Minibinder variants against a YdhG-like domain-containing protein

The binder covers a broad surface of the target, a YdhG-like domain-containing protein from Bacteroidota. This surface runs from a group of strands and loops onto neighbouring helices, and it mixes methionines and aromatic rings with basic side chains and exposed backbone groups.

Target sequence: MSISDYFLKQDEQRRSLMHAMHELIIKNDPTVTAAIGSMMGKEMIIYNDRGAFKYALAAVKDYMSLHLMPIYVDSKLRIRYMELLPGARFQKGCINFKDETAMPLQIVANLISDCSKIDMVAIREDYLKNKKKK

Starting design, a helical minibinder of 71 residues: MTKKEERELQKKIMRKALAKKKEKGGEPLPVQEVFDIAMKEGPEAYIQMYKAYFIMFIITPEEAEKEIEEL

Here is the predicted structure of the unmutated complex.
Amino acid sequence: MSISDYFLKQDEQRRSLMHAMHELIIKNDPTVTAAIGSMMGKEMIIYNDRGAFKYALAAVKDYMSLHLMPIYVDSKLRIRYMELLPGARFQKGCINFKDETAMPLQIVANLISDCSKIDMVAIREDYLKNKKKK
Amino acid sequence: MTKKEERELQKKIMRKALAKKKEKGGEPLPVQEVFDIAMKEGPEAYIQMYKAYFIMFIITPEEAEKEIEEL
């Protein structure tokens, strides 16, 4: 299944919003590579940075989900965007939303831009360097 | 779900992910493998996937055992 095929599976209203979210992710964090994968037993768009999971975008029966490892690892970032996106539901690294009113596109663009500054590969590399020091 | 039940579920998922990480020689797990482990525990277990993935991606098997015990 291609990403385009995934969008075609969605109803028209969700399709437009999902496509806009996808475009915001790749525009504001150009280091990621997008592909269709499976998470939570469902197909979704998975965004990896050099093999490290960073984002996922999914549509399920009653809502859409944006998964972001950066808001899981950075609680200040998560709390800030909980305040800016009060119409969405935050659960750890996940933001669940029903429509565009919950996810104003400029705020989401800012969220992804802030998340782009968090480098999961560098976090691992820094850990490994410190482990080798005595 | 109580805080105690959440903690025990987190430990269970992380122990299973750690076993799989050790089978792979300590290499990071693909997110889909961690998720598959979590989903066997129930529909709400995706919440525990984030910590399990992060720890299995970042640290060594020995340090992961310690993190699990300190939950």

All structures here, and all judgments of whether a mutation raises, lowers or preserves binding, are computed rather than measured. Each mutant is made from the best design so far, called the parent, and compared with it.

1. Y46->F removes the hydroxyl from a tyrosine in binder helix 3 that hydrogen-bonds to target Q91. The mutation is thought to leave the binder less able to bind the target. The mutant cannot be placed reliably on the target, so its contacts are unknown, but the lost hydrogen bond is a plausible cause. The starting design remains the parent.

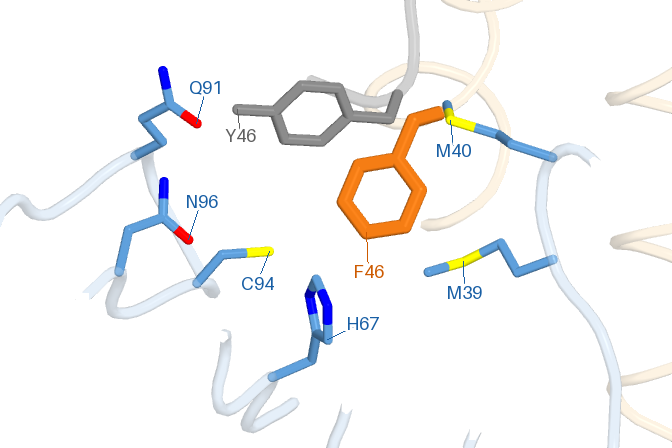
Binder Y46->F near target M39, M40, H67, Q91, C94 and N96, with the old side chain gray, the new one orange and target residues blue. Each close-up shows one of several predicted models, with close polar atoms joined by dashes; the discussion ignores those that don't recur across predictions.

2. I47->D/F57->Y alters helix 3, where I47 rests against target K92, and F57 lies on target A52, M120 and R124 with a backbone hydrogen bond to R124. The pair is predicted to be highly beneficial for binding, and both mutations are carried forward. D47 stays against K92 and adds a hydrogen bond to its backbone, while Y57 keeps the contacts of the phenylalanine. Binder F35 also gains packing with target F53, and binder Y46 with target Q91 and C94. An acidic residue probably suits the lysine-bearing loop, but neither mutation is tested alone, so the credit cannot be divided.

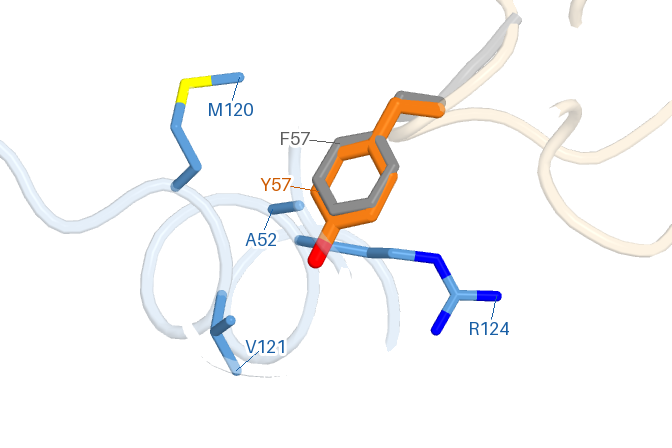
Binder F57->Y with target A52, M120, V121 and R124.

3. V31->F enlarges a helix 2 residue that sits against target M39 and F53. The mutant is a weaker predicted binder than the parent and is dropped. F31 keeps those partners and reaches target I46, but binder Q32 loses I46, and binder F35 loses target M40 and F53. The ring may crowd its neighbours, at a cost that new contacts from binder D36 and E63 do not repay.

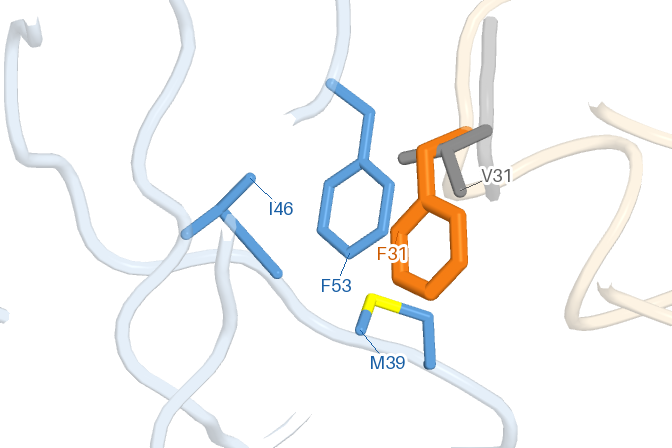
Binder V31->F with target M39, I46 and F53.

4. Y46->F is made in the current parent, where the tyrosine hydrogen-bonds to target H67 and lies against H67, Q91 and C94. It is expected to render the binder far less potent at binding. Again no dependable bound structure emerges. Since only the hydroxyl is removed, its hydrogen bonding probably helps seat helix 3. Y46 stays.

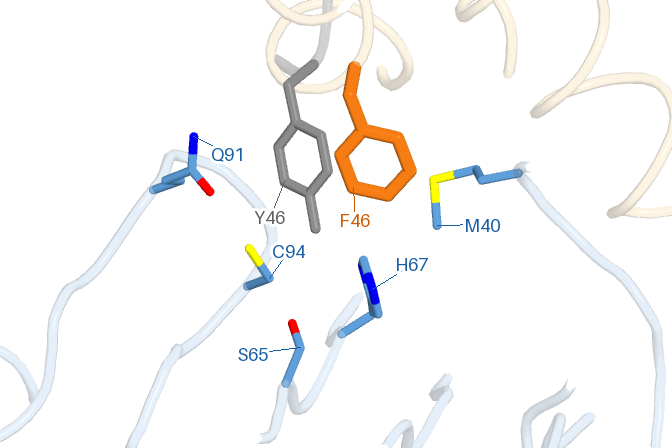
Binder Y46->F, overlaid on the parent's pose, with target M40, S65, H67, Q91 and C94.

5. P28->N/D36->T replaces a loop proline that contacts target R124 and a helix 2 aspartate that hydrogen-bonds to the backbone of target M40. The pair greatly weakens the modelled association, and the parent is kept. N28 only grazes R124, and T36 brushes M40 without the hydrogen bond. Binder Y50 loses target M69 and binder Y57 loses target M120, although binder E67 gains a hydrogen bond to target Y127. The disturbance seems to spread to helix 3, and either mutation could be responsible.

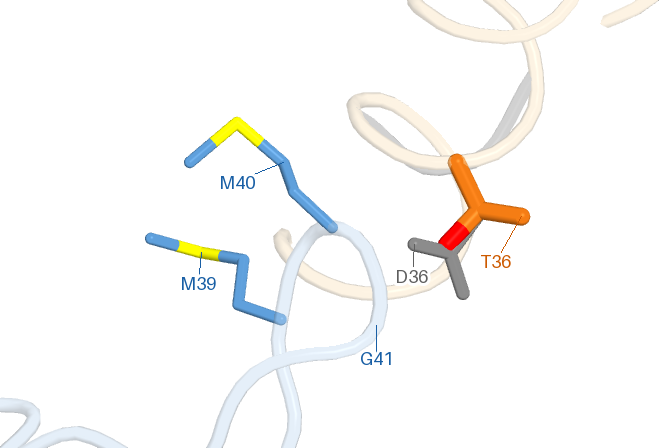
Binder D36->T with target M39, M40 and G41.

6. P28->S/Y46->F changes the proline beside target R124 and the tyrosine that meets target H67, Q91 and C94. This mutant is thought to be much less able to bind, and is set aside. The binder shifts on the target, S28 makes no lasting contact, and binder K51 leaves target Y72. F46 keeps the ring's packing but lacks the hydrogen bond to H67. Y46->F could explain the loss by itself, so the effect of the serine is unclear.

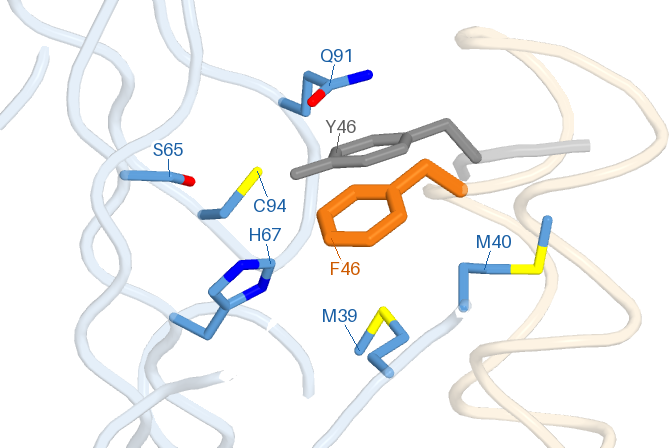
Binder Y46->F with target M39, M40, S65, H67, Q91 and C94.

7. Y57->K puts a flexible, positive side chain in place of the helix 3 ring that covers target A52, M120 and R124. It is predicted to be severely detrimental to binding, so Y57 stays. No trustworthy model of the complex is available. Lysine presumably covers this partly nonpolar patch poorly, and its charge may be repelled by R124.

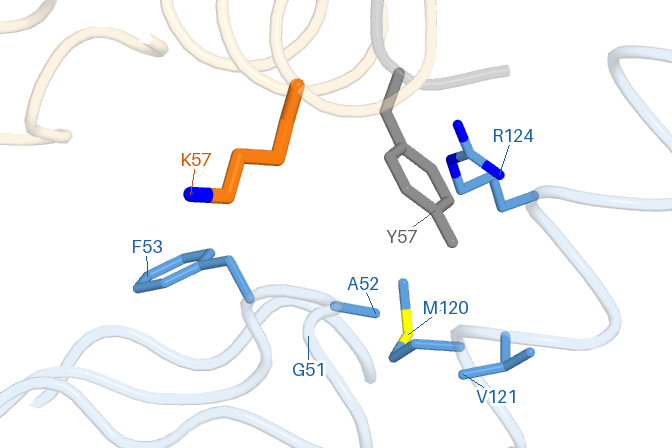
Binder Y57->K with target G51, A52, F53, M120, V121 and R124.

8. I59->M changes a residue in the loop after helix 3 that leans on target Y127. The mutant is a stronger predicted binder and becomes the parent. M59 leans on the same tyrosine, while binder I58 loses contact with target I123, so the contacts alone do not explain the gain. A longer, unbranched side chain may settle more easily against the ring.

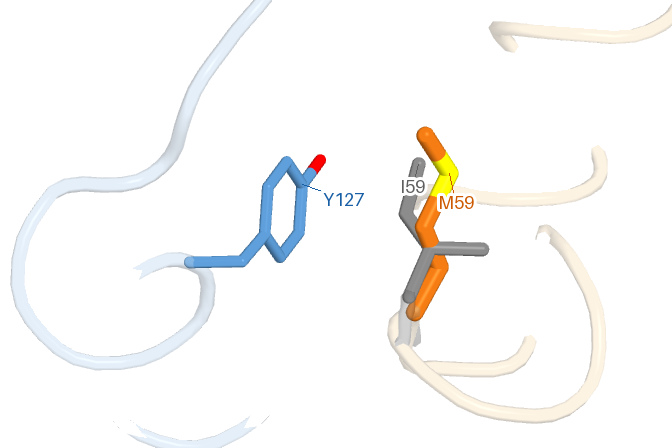
Binder I59->M with target Y127.

9. Y57->W enlarges the helix 3 ring on target A52, M120 and R124. The binder is expected to be about equally potent at binding, and the parent is unchanged. W57 keeps the existing contacts, extends to target G51 and V121, and hydrogen-bonds to the backbone of M120. The site appears to have room for a larger aromatic residue, but the added contacts bring no clear benefit.

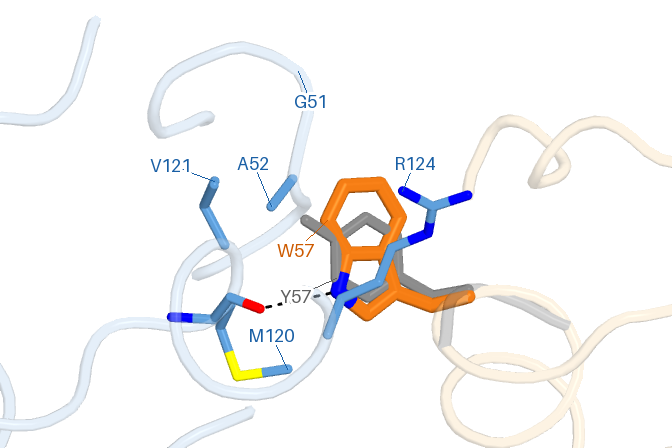
Binder Y57->W with target G51, A52, M120, V121 and R124.

10. K51->H replaces a helix 3 lysine that lies along target Y72. It leaves the modelled association essentially unaltered, and K51 stays. H51 keeps the packing and adds a hydrogen bond to Y72. Such a bond may be worth little if it merely replaces bonds to water.

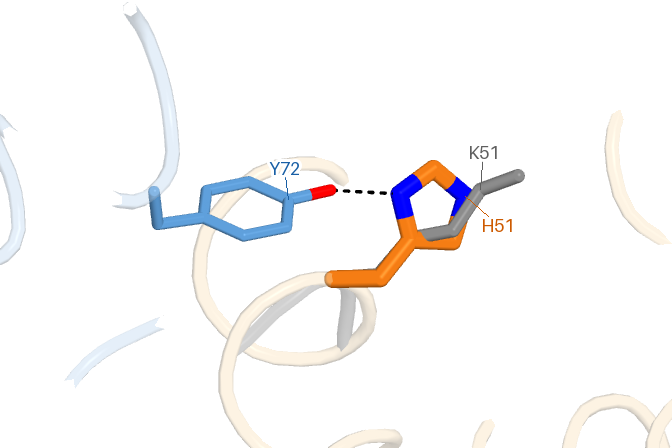
Binder K51->H with target Y72.

11. Y50->M removes a helix 3 tyrosine that sits against target Y72 and G93 and hydrogen-bonds to target H67 and the G93 backbone. The mutation is thought to leave the binder far less able to bind, and is not kept. M50 touches target F53, M69 and G93, but the hydrogen bonds and the Y72 contact are gone. Despite some new packing elsewhere, helix 2 also gives up contacts: binder V31 with target M39, and binder F35 and D36 with target M40. The site probably needs a rigid ring with a polar tip.

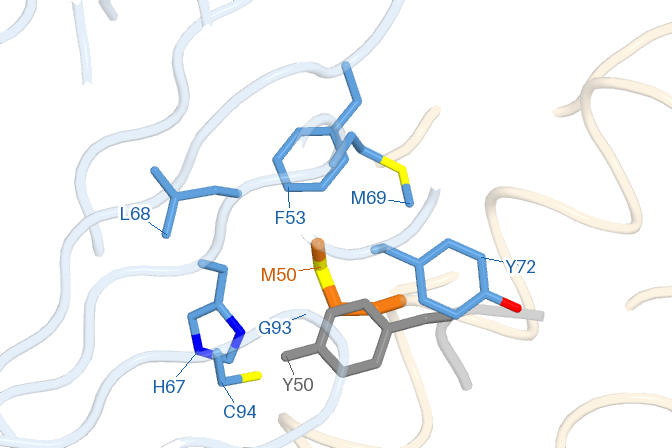
Binder Y50->M with target F53, H67, L68, M69, Y72, G93 and C94.

12. M59->Q swaps the loop methionine on target Y127 for a polar residue of similar length. The mutation is likely to be about neutral for predicted binding, and M59 stays. Q59 also lies against Y127. Together with I59->M, this suggests that an unbranched shape matters more here than hydrophobicity.

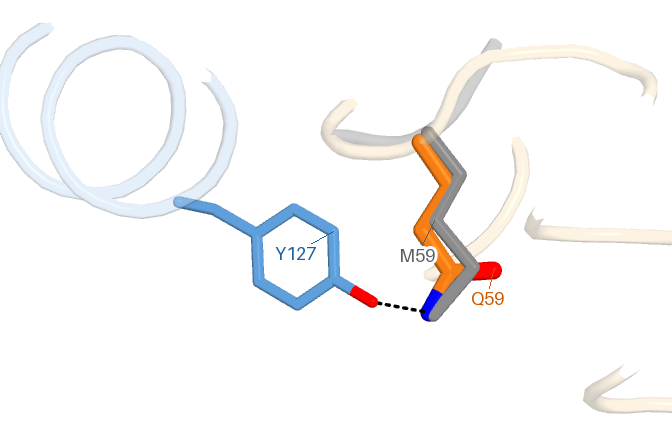
Binder M59->Q with target Y127.

13. Q48->L changes a helix 3 glutamine that has no persistent contact with the target. The mutant is a stronger predicted binder and becomes the parent. L48 does not engage the target either, and binder Y50 loses its hydrogen bond to the backbone of target G93, so the interface offers no explanation. Leucine favors helices and may stabilize the binder's own fold.

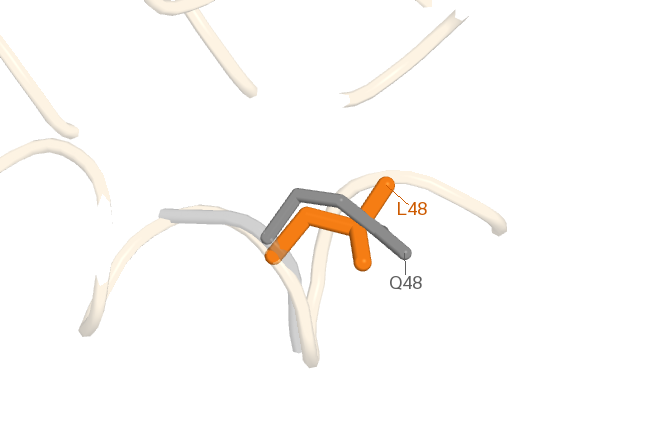
Binder Q48->L, with no target residue close enough to be drawn.

14. Y57->W is made in the parent carrying L48, where Y57 still covers target A52, M120 and R124. It is expected to leave binding about as potent as before, and Y57 stays. The tryptophan again adds target G51 and V121 and a hydrogen bond to the M120 backbone. Tyrosine seems to supply most of what this patch rewards already.

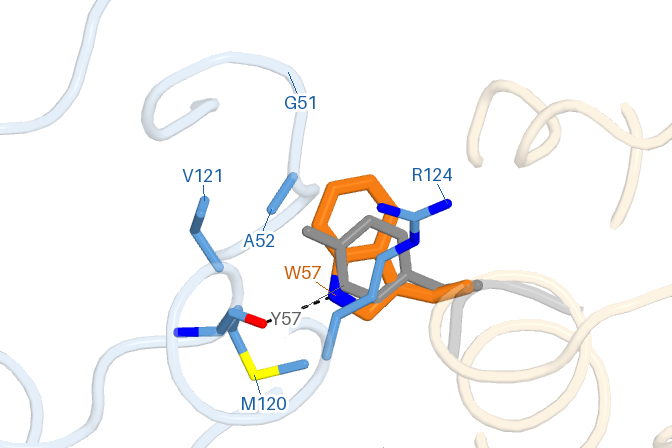
Binder Y57->W with target G51, A52, M120, V121 and R124.

15. V31->I adds one carbon to the helix 2 valine on target M39 and F53. It weakens the predicted association, so V31 stays. Like F31, I31 reaches target I46 while binder F35 loses target F53. Binder M49 also loses target M40. Gains elsewhere, including a salt bridge from binder E6 to target K92, apparently fail to compensate. Both larger residues tried here seem to disturb the neighbouring packing.

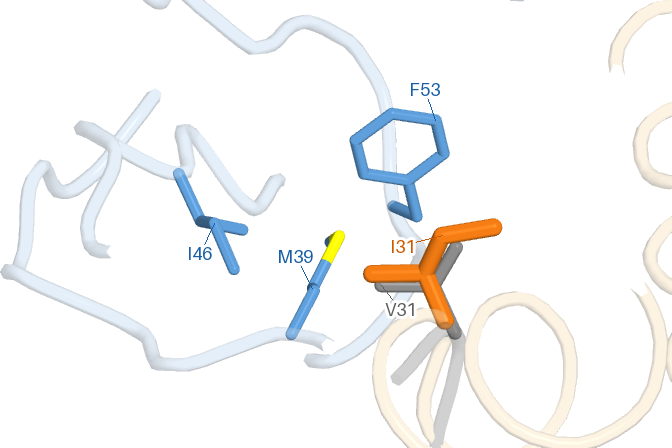
Binder V31->I with target M39, I46 and F53.

16. P28->T replaces the loop proline, which in this parent only skims target R124. The mutant is thought to be about as able to bind as the parent, which is kept. T28 makes fuller contact with R124 to no evident advantage. Proline therefore seems dispensable, and its removal alone is unlikely to explain mutants 5 and 6.

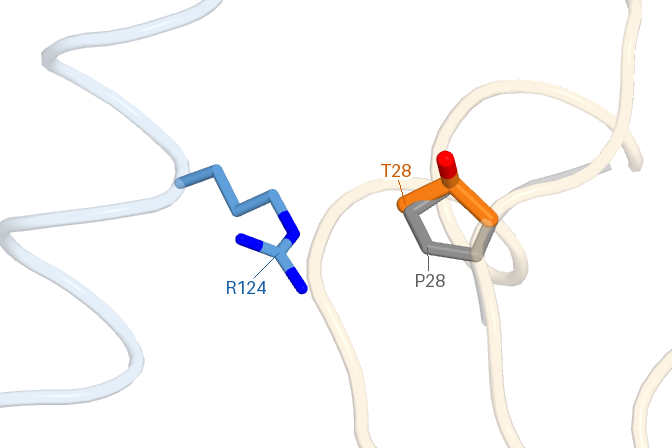
Binder P28->T with target R124.

The best design overall is mutant 13, which carries I47->D/Q48->L/F57->Y/I59->M. It is predicted to bind far better than the starting design, and its interface is modelled with confidence.

Final sequence: MTKKEERELQKKIMRKALAKKKEKGGEPLPVQEVFDIAMKEGPEAYDLMYKAYFIMYIMTPEEAEKEIEEL

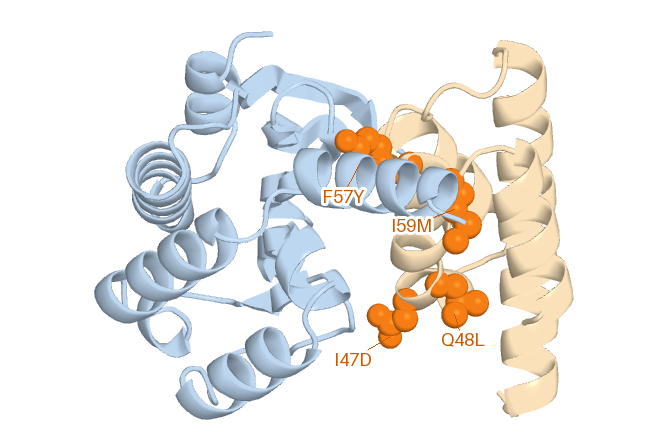
The final complex, with the target pale blue, the binder pale orange and the side chains that differ from the start as orange spheres.

Against this target, the predictions favor an interface built on the aromatic residues of binder helix 3. They call for tyrosine at position 46, against target H67, Q91 and C94, and at position 50, which hydrogen-bonds to H67. Position 57 suits tyrosine or tryptophan over target A52, M120 and R124, and aspartate at 47, introduced together with Y57, meets target K92. Binder Y53 and F54, which are not varied, cover the region around target M69.

On helix 2, the predictions favor a compact valine at 31, which appears to leave room for binder F35 on target M39, M40 and F53, and the best design retains the hydrogen bond from binder D36 to the M40 backbone. After helix 3, they favor an unbranched methionine or glutamine at 59 against target Y127, near the salt bridge from binder E63 to target K131. Leucine is preferred to glutamine at 48, outside the interface. The predictions argue against removing the hydroxyl at 46, replacing the ring at 50 with methionine, placing lysine at 57, enlarging residue 31, or combining N28 with T36.